Q: The target is an ATP-binding protein from Anaerolineae: MKEAKYSADFNNLDAIRDFVGEAAEEAGFSGREMYSVQLAADEACSNIIEHAYEDIPNGEIEIACKVETGQITIIIHDHGKEFDITQVRKPNLSRDLSEREVGGLGVYLIHQLMDEVRFSSSKKNGNTLTMIKRKSGAL

The starting design is a 68-residue minibinder: MEFVELKLTFRMPDSPRRKRQYIELPLEDVEAHFGTDGAAEKFARFWVPAFEAMGFIVLDATPRVFRR

A model of the two together, with the target as the first chain:
Amino acid sequence: MKEAKYSADFNNLDAIRDFVGEAAEEAGFSGREMYSVQLAADEACSNIIEHAYEDIPNGEIEIACKVETGQITIIIHDHGKEFDITQVRKPNLSRDLSEREVGGLGVYLIHQLMDEVRFSSSKKNGNTLTMIKRKSGAL
Amino acid sequence: MEFVELKLTFRMPDSPRRKRQYIELPLEDVEAHFGTDGAAEKFARFWVPAFEAMGFIVLDATPRVFRR
């Protein structure tokens, strides 16, 4: 398992994409599939910076990549604002796909790119997003 | 501590490919919003329309309570 930590800063997105891209390549992804993994991680981390760490300085994002033949698992952890179910709103159905999110989970866009997503949130343990992509033969 | 895990199985309208979303929150937080009676089931019923509003076709929504 490959692990890295980043400050919750948009200036770190390039490094995050490179880290995830290297792990995806080791799992056997290339081309559009590798780019999809990078874009999903970029979207997930952007949501953490913008929403989970809104008005919270010195936030960190912890990323772990589990590399298996034909499968990559990306685990992204933060200690930002806990998920509040009362703030879940109807998604915006405009042409801007980034605005089709429910409760800041990144569900719509990330599921266009990844196969399985797990989200957990609690005050004690923080927020964890797990994303899995499988090559077609690994289904 | 007890948690609620919701497993949503769904697809996009133009694809037969099944997608899965898991959502896990502390039971006490779910109960704070929905009450203690049938909290896990109410949690599931909350998320199904939210996913449908995004344009997904929900195939299954299975809540469970577990201890961690």
């Amino acid at each position: 398992m490959k692990e890295a930590k980043y400050s919750a800063d948009f200036n770190n997105l390039d490094a995050i994409r490179d880290f995830v891209g290297e792990a995806a390549e080791e799992a056997g992804f290339s081309g559009r599939e590798m780019y999809s993994v990078q874009l999903a991680a970029d979207e997930a981390c952007s949501n953490i910076i913008e929403h989970a760490y809104e008005d919270i300085p010195n936030g960190e994002i912890e990323i772990a990549c589990k590399v298996e033949t034909g499968q990559i698992t990306i685990i992204i952890h933060d200690h930002g604002k806990e998920f509040d179910i009362t703030q879940v709103r109807k998604p915006n159905l405009s042409r801007d796909l980034s605005e089709r999110e429910v409760g800041g989970l990144g569900v719509y866009l990330i599921h266009q790119l990844m196969d399985e997503v797990r989200f957990s949130s609690s005050k004690k343990n923080g927020n964890t997003l797990t994303m899995i992509k499988r090559k077609s033969g690994a289904l | 501590m007890e948690f609620v895990e919701l497993k949503l199985t769904f697809r996009m309208p133009d694809s037969p490919r099944r997608k899965r979303q898991y959502i896990e929150l502390p039971l006490e937080d779910v109960e704070a919003h929905f009450g203690t009676d049938g909290a896990a089931e109410k949690f599931a019923r909350f998320w199904v329309p939210a996913f449908e509003a995004m344009g997904f076709i929900v195939l299954d929504a299975t809540p469970r309570v577990f201890r961690r």

How does it sit on the target?

A: The binder's second strand pairs with a target strand, making backbone hydrogen bonds to target Val117, Phe119 and Ser121. Its two helices lay mostly hydrophobic side chains over target Phe83, Ile85, Val88 and Val107, while several other binder residues surround target His111. All structures and outcomes here are computed predictions, with no measurements behind them.

Q: What does the binder mutation L25M do?

A: Predicted affinity falls. On the pairing strand, Leu25 rests against target Phe83 and Ser121, whereas methionine lies against target Glu82 and Ile85. Binder Glu24 also loses its salt bridge to target Arg118, suggesting that branched leucine seats the strand better.

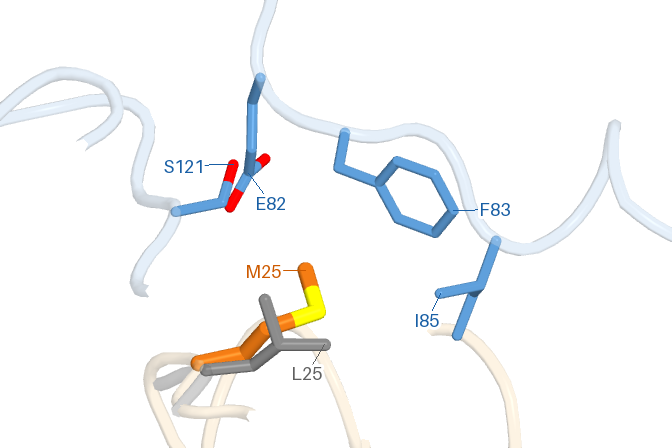
L25M near target Glu82, Phe83, Ile85 and Ser121, with the old side chain gray, the new one orange and target residues blue. Dashes in these pictures mark polar contacts in a single prediction; the text goes by what most predictions agree on, which may be fewer bonds.

Q: What about K19L+I23V+L25A+F43H?

A: This mutant is predicted to bind far more weakly, and it has no reliable placement. Originally, binder Lys19 hydrogen-bonds to the target backbone, while Leu25 and Phe43 cover target Phe83 and Ile85, respectively. Both kinds of contact may suffer, but no single mutation can be blamed.

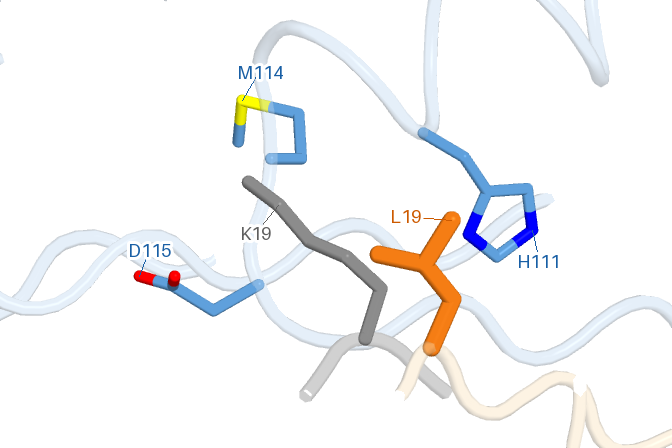
K19L beside target His111, Met114 and Asp115.

Q: And F10Q+R20K+Q21H+Y22Q?

A: Predicted affinity falls sharply. The strands still pair, but binder position 10 leaves target His111, and binder Glu5 and Glu24 both lose their salt bridges to target Arg118. Backbone pairing alone appears insufficient.

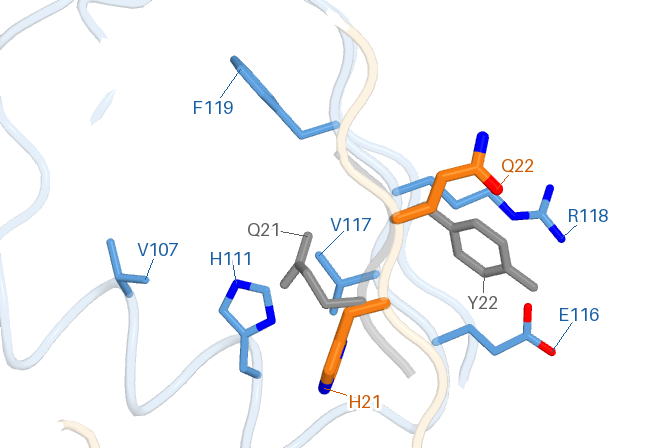
Y22Q and Q21H with target His111, Glu116, Val117 and Arg118.

Q: How does E5Q+F10L+K19Q+Y22L fare?

A: It is expected to be a much weaker binder, with no dependable bound structure. The mutations remove a charge that pairs with target Arg118, the tyrosine ring lying on that arginine, and two side chains touching target His111. Their separate effects are unknown.

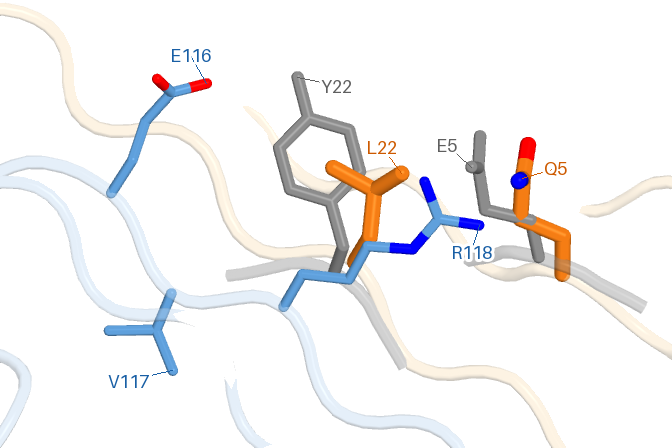
Y22L and E5Q with target Glu116, Val117 and Arg118.

Q: What happens with R17D?

A: Predicted affinity is about unchanged. Arg17, in a binder loop, forms a salt bridge with target Asp115, while aspartate finds no lasting partner. That bridge seems dispensable, and the starting design remains the running best.

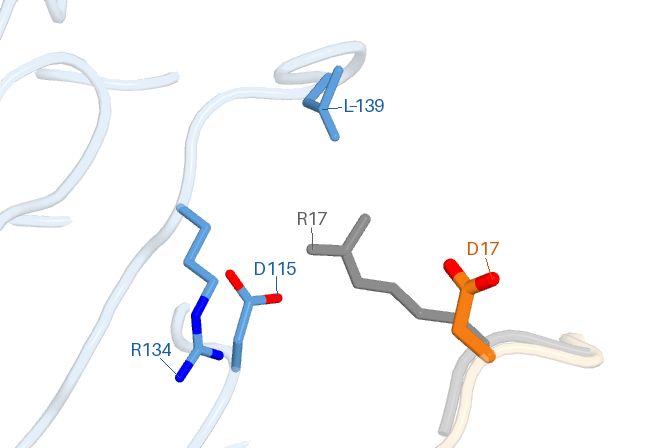
R17D near target Asp115, Arg134 and Leu139.

Q: And A50V?

A: This mutant is predicted to bind more tightly and becomes the running best. Ala50, on the binder's second helix, makes no consistent contact, but valine reaches target Val88. Its extra methyl groups plausibly extend the hydrophobic face.

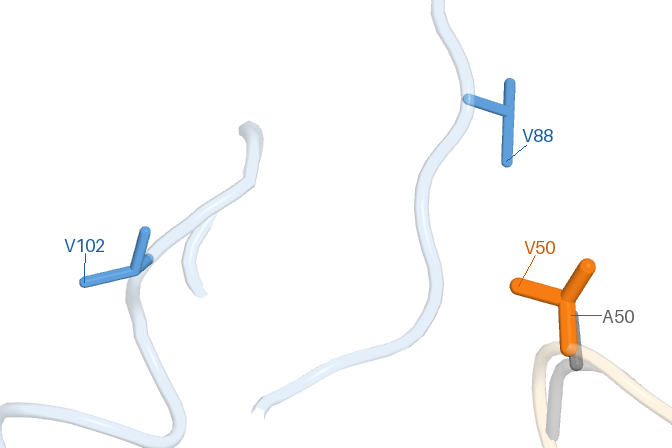
A50V with target Val88 and Val102.

Q: With Val50 in place, what does Q21E do?

A: It is predicted to destabilize the complex. Like glutamine, glutamate hydrogen-bonds to target His111 and touches target Val117, but binder Phe51 and Met54 lose contact with target Val107 and Pro91, respectively. A charge may be poorly accommodated at this strand position.

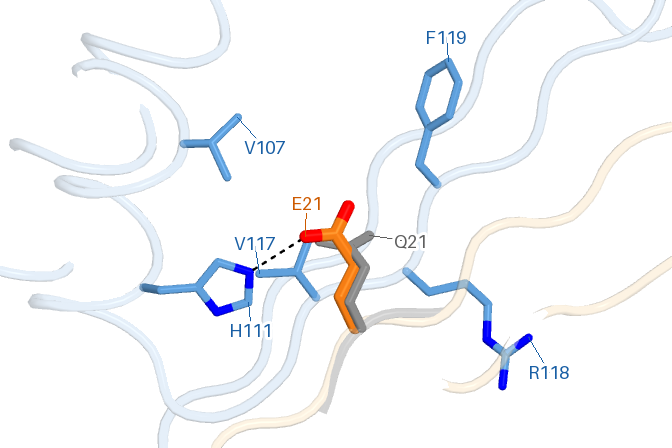
Q21E among target Val107, His111, Val117 and Phe119.

Q: What about K19E+F46I+A53E+F56Y?

A: Predicted affinity falls steeply. Binder position 19 loses its hydrogen bonds to the backbone of target His111 and Met114, which a glutamate side chain cannot donate. Binder positions 43 and 46 both lose target Ile85. A new hydrogen bond from Tyr56 to target Gln112 apparently cannot compensate.

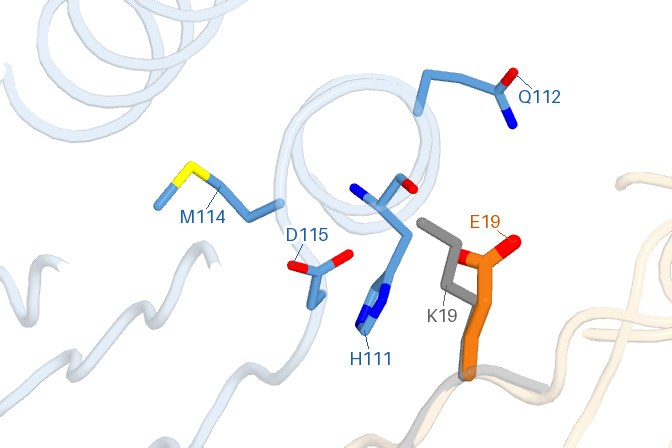
K19E beside target His111, Gln112, Met114 and Asp115.

Q: And R20W+Q21K+Y22N+F46Y?

A: The mutant is predicted to bind much more weakly, and where it sits is uncertain. It replaces three consecutive residues of the pairing strand and adds a hydroxyl to the ring that covers target Ile85 and Val88. Either region could be responsible.

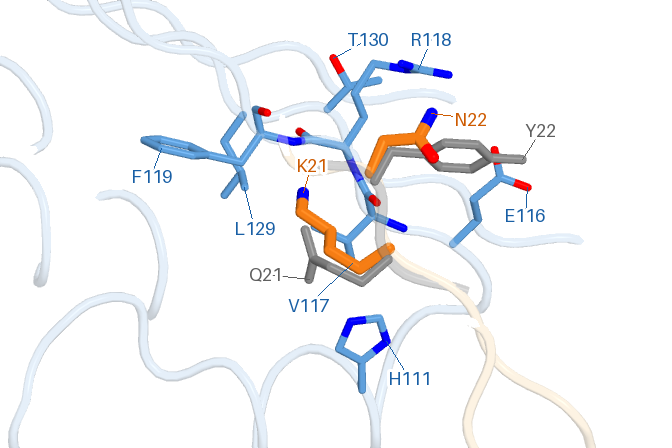
Q21K and Y22N, overlaid on the earlier design's pose, with target His111, Glu116, Val117 and Arg118.

Q: What comes of E5P+K19R+F34R+A53N?

A: A far weaker binder is expected, again without a trustworthy placement. Proline removes the charge facing target Arg118 and may distort the binder's first strand, while Arg34 puts a charge where phenylalanine meets target Ile85. Neither explanation is tested separately.

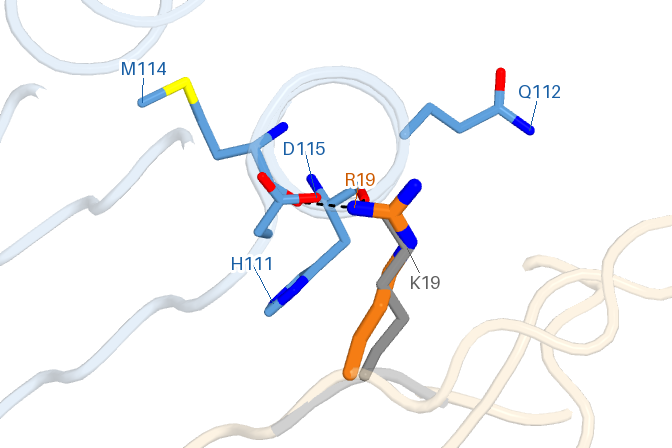
K19R with target His111, Gln112, Met114 and Asp115.

Q: How about M12F?

A: Predicted affinity rises, and Phe12 joins Val50 in the running best. Methionine in this loop touches target Tyr108 and Gln112. Phenylalanine keeps both and adds target His111, although binder Met54 loses target Pro91. A flat ring probably suits this aromatic patch.

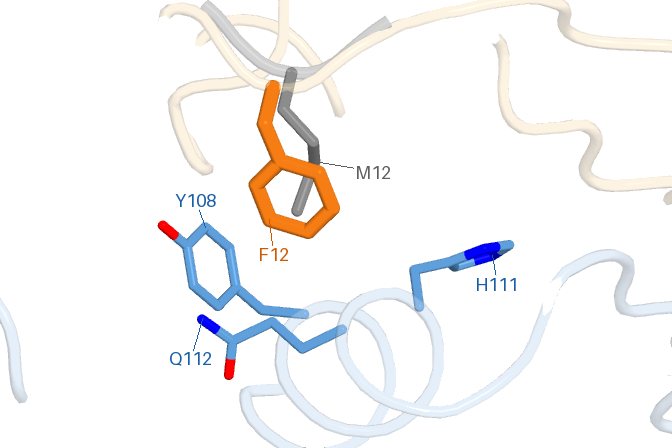
M12F against target Tyr108, His111 and Gln112.

Q: What does L25V+P49A+V50A+M54Y do?

A: It is predicted to destabilize the complex greatly. The shorter Val25 only grazes target Phe83 and Ser121, Ala50 gives up target Val88, and binder Glu24 loses its bridge to target Arg118. Tyr54 adds contact with target Gly104, seemingly too little to offset the losses.

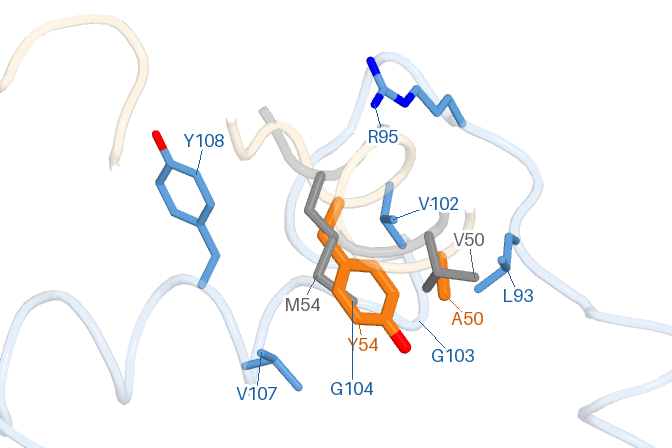
M54Y and V50A near target Val102, Gly104, Val107 and Tyr108.

Q: And R17P+D29N+V50A+F51W?

A: Predicted binding stays about level, so the running best stands. Pro17 drops the bridge to target Asp115 and Ala50 hardly reaches target Val88. Meanwhile, Asn29 hydrogen-bonds to target Glu82 and the larger Trp51 adds target Val102. Gains and losses may cancel.

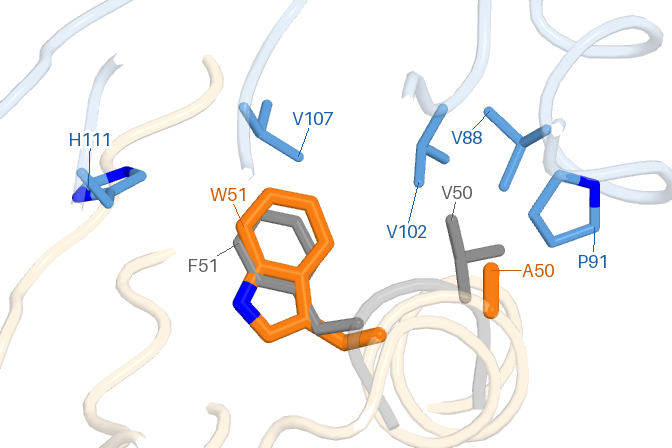
F51W and V50A with target Val88, Pro91, Val102 and Val107.

Q: What about L6V?

A: There is essentially no change in predicted affinity, and it is not kept. Neither side chain at this first-strand position steadily contacts the target.

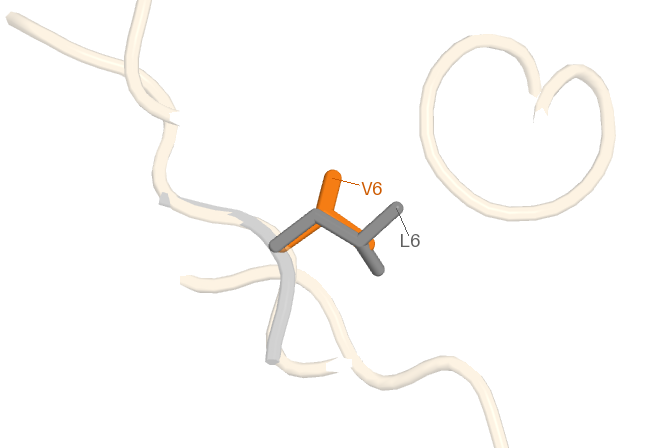
L6V, with no target residue close enough to draw.

Q: And R17P by itself?

A: It is expected to bind about as well, and is not carried forward. As with aspartate here, losing the bridge to target Asp115 appears to cost little.

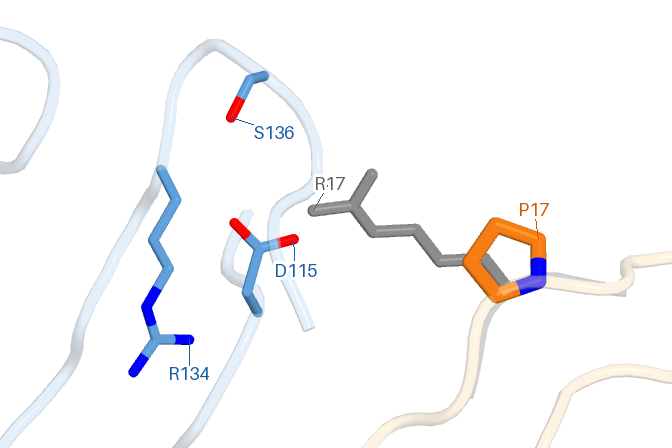
R17P near target Asp115, Arg134 and Ser136.

Q: How does L6V+F10L+D29N+P49G fare?

A: It is predicted to stabilize the complex, and all four mutations enter the running best. On the first helix, Asp29 sits near the like charge of target Glu82, whereas asparagine hydrogen-bonds to it. Leu10 keeps the contact with target His111, Gly49 just brushes target Lys90, and Val6 stays off the interface. Binder Arg20 gains a backbone hydrogen bond to target Asp115, and Met54 regains target Pro91. Relief of repulsion plausibly helps, but D29N is never tested alone.

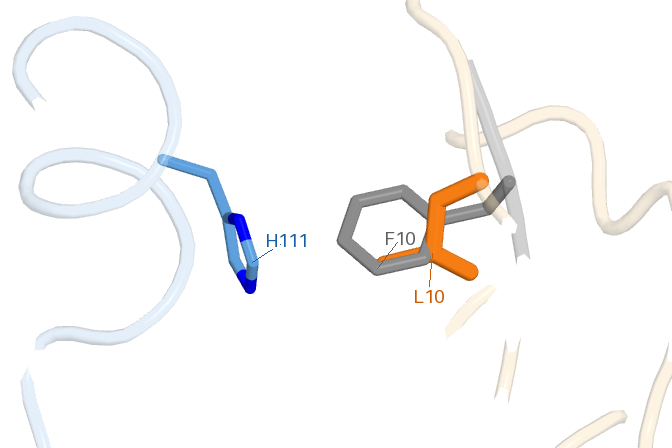
F10L beside target His111.

Q: What does Q21R do?

A: This mutant is predicted to bind more weakly. Arginine trades glutamine's hydrogen bond to the backbone of target Val117 for bonds to that of target His111, Met114 and Asp115. Binder Leu10, Phe12 and Lys19 each lose a contact with target His111, so the long, charged side chain may be displacing its neighbors.

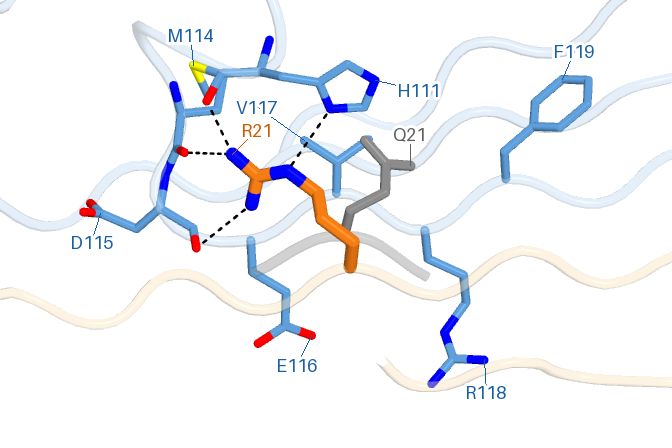
Q21R among target His111, Met114, Asp115 and Val117.

Q: Which design is best overall?

A: The one carrying L6V+F10L+M12F+D29N+P49G+A50V, which is predicted to bind far more tightly than the start, with a confidently modelled interface: MEFVEVKLTLRFPDSPRRKRQYIELPLENVEAHFGTDGAAEKFARFWVGVFEAMGFIVLDATPRVFRR

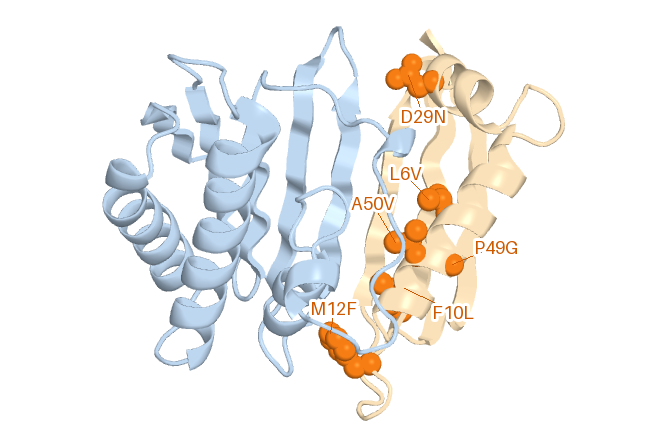
The final complex, with the target pale blue, the binder pale orange and side chains that differ from the start as orange spheres.

Q: What does this target want from a binder?

A: The predictions favor a strand paired along target Asp115 to Ser121, with binder Glu5, Tyr22 and Glu24 engaging target Arg118 and Leu25 against target Phe83. Around target His111, they favor aromatic Phe12, a hydrogen-bond donor in Lys19 and neutral Gln21.

On the helices, they favor a hydrophobic face: binder Phe34, Phe43 and Phe46 over target Ile85, and Val50, which first meets target Val88 and in the final design rests on target Val102. Neutral Asn29 appears to suit target Glu82, while binder positions 6 and 17 tolerate the substitutions tried.

The predictions argue against a charge at binder position 21 and methionine at 25. Less certainly, since the evidence comes from combined mutations, they also disfavor shortening binder Leu25 or replacing Lys19, Tyr22 or the rings covering target Ile85.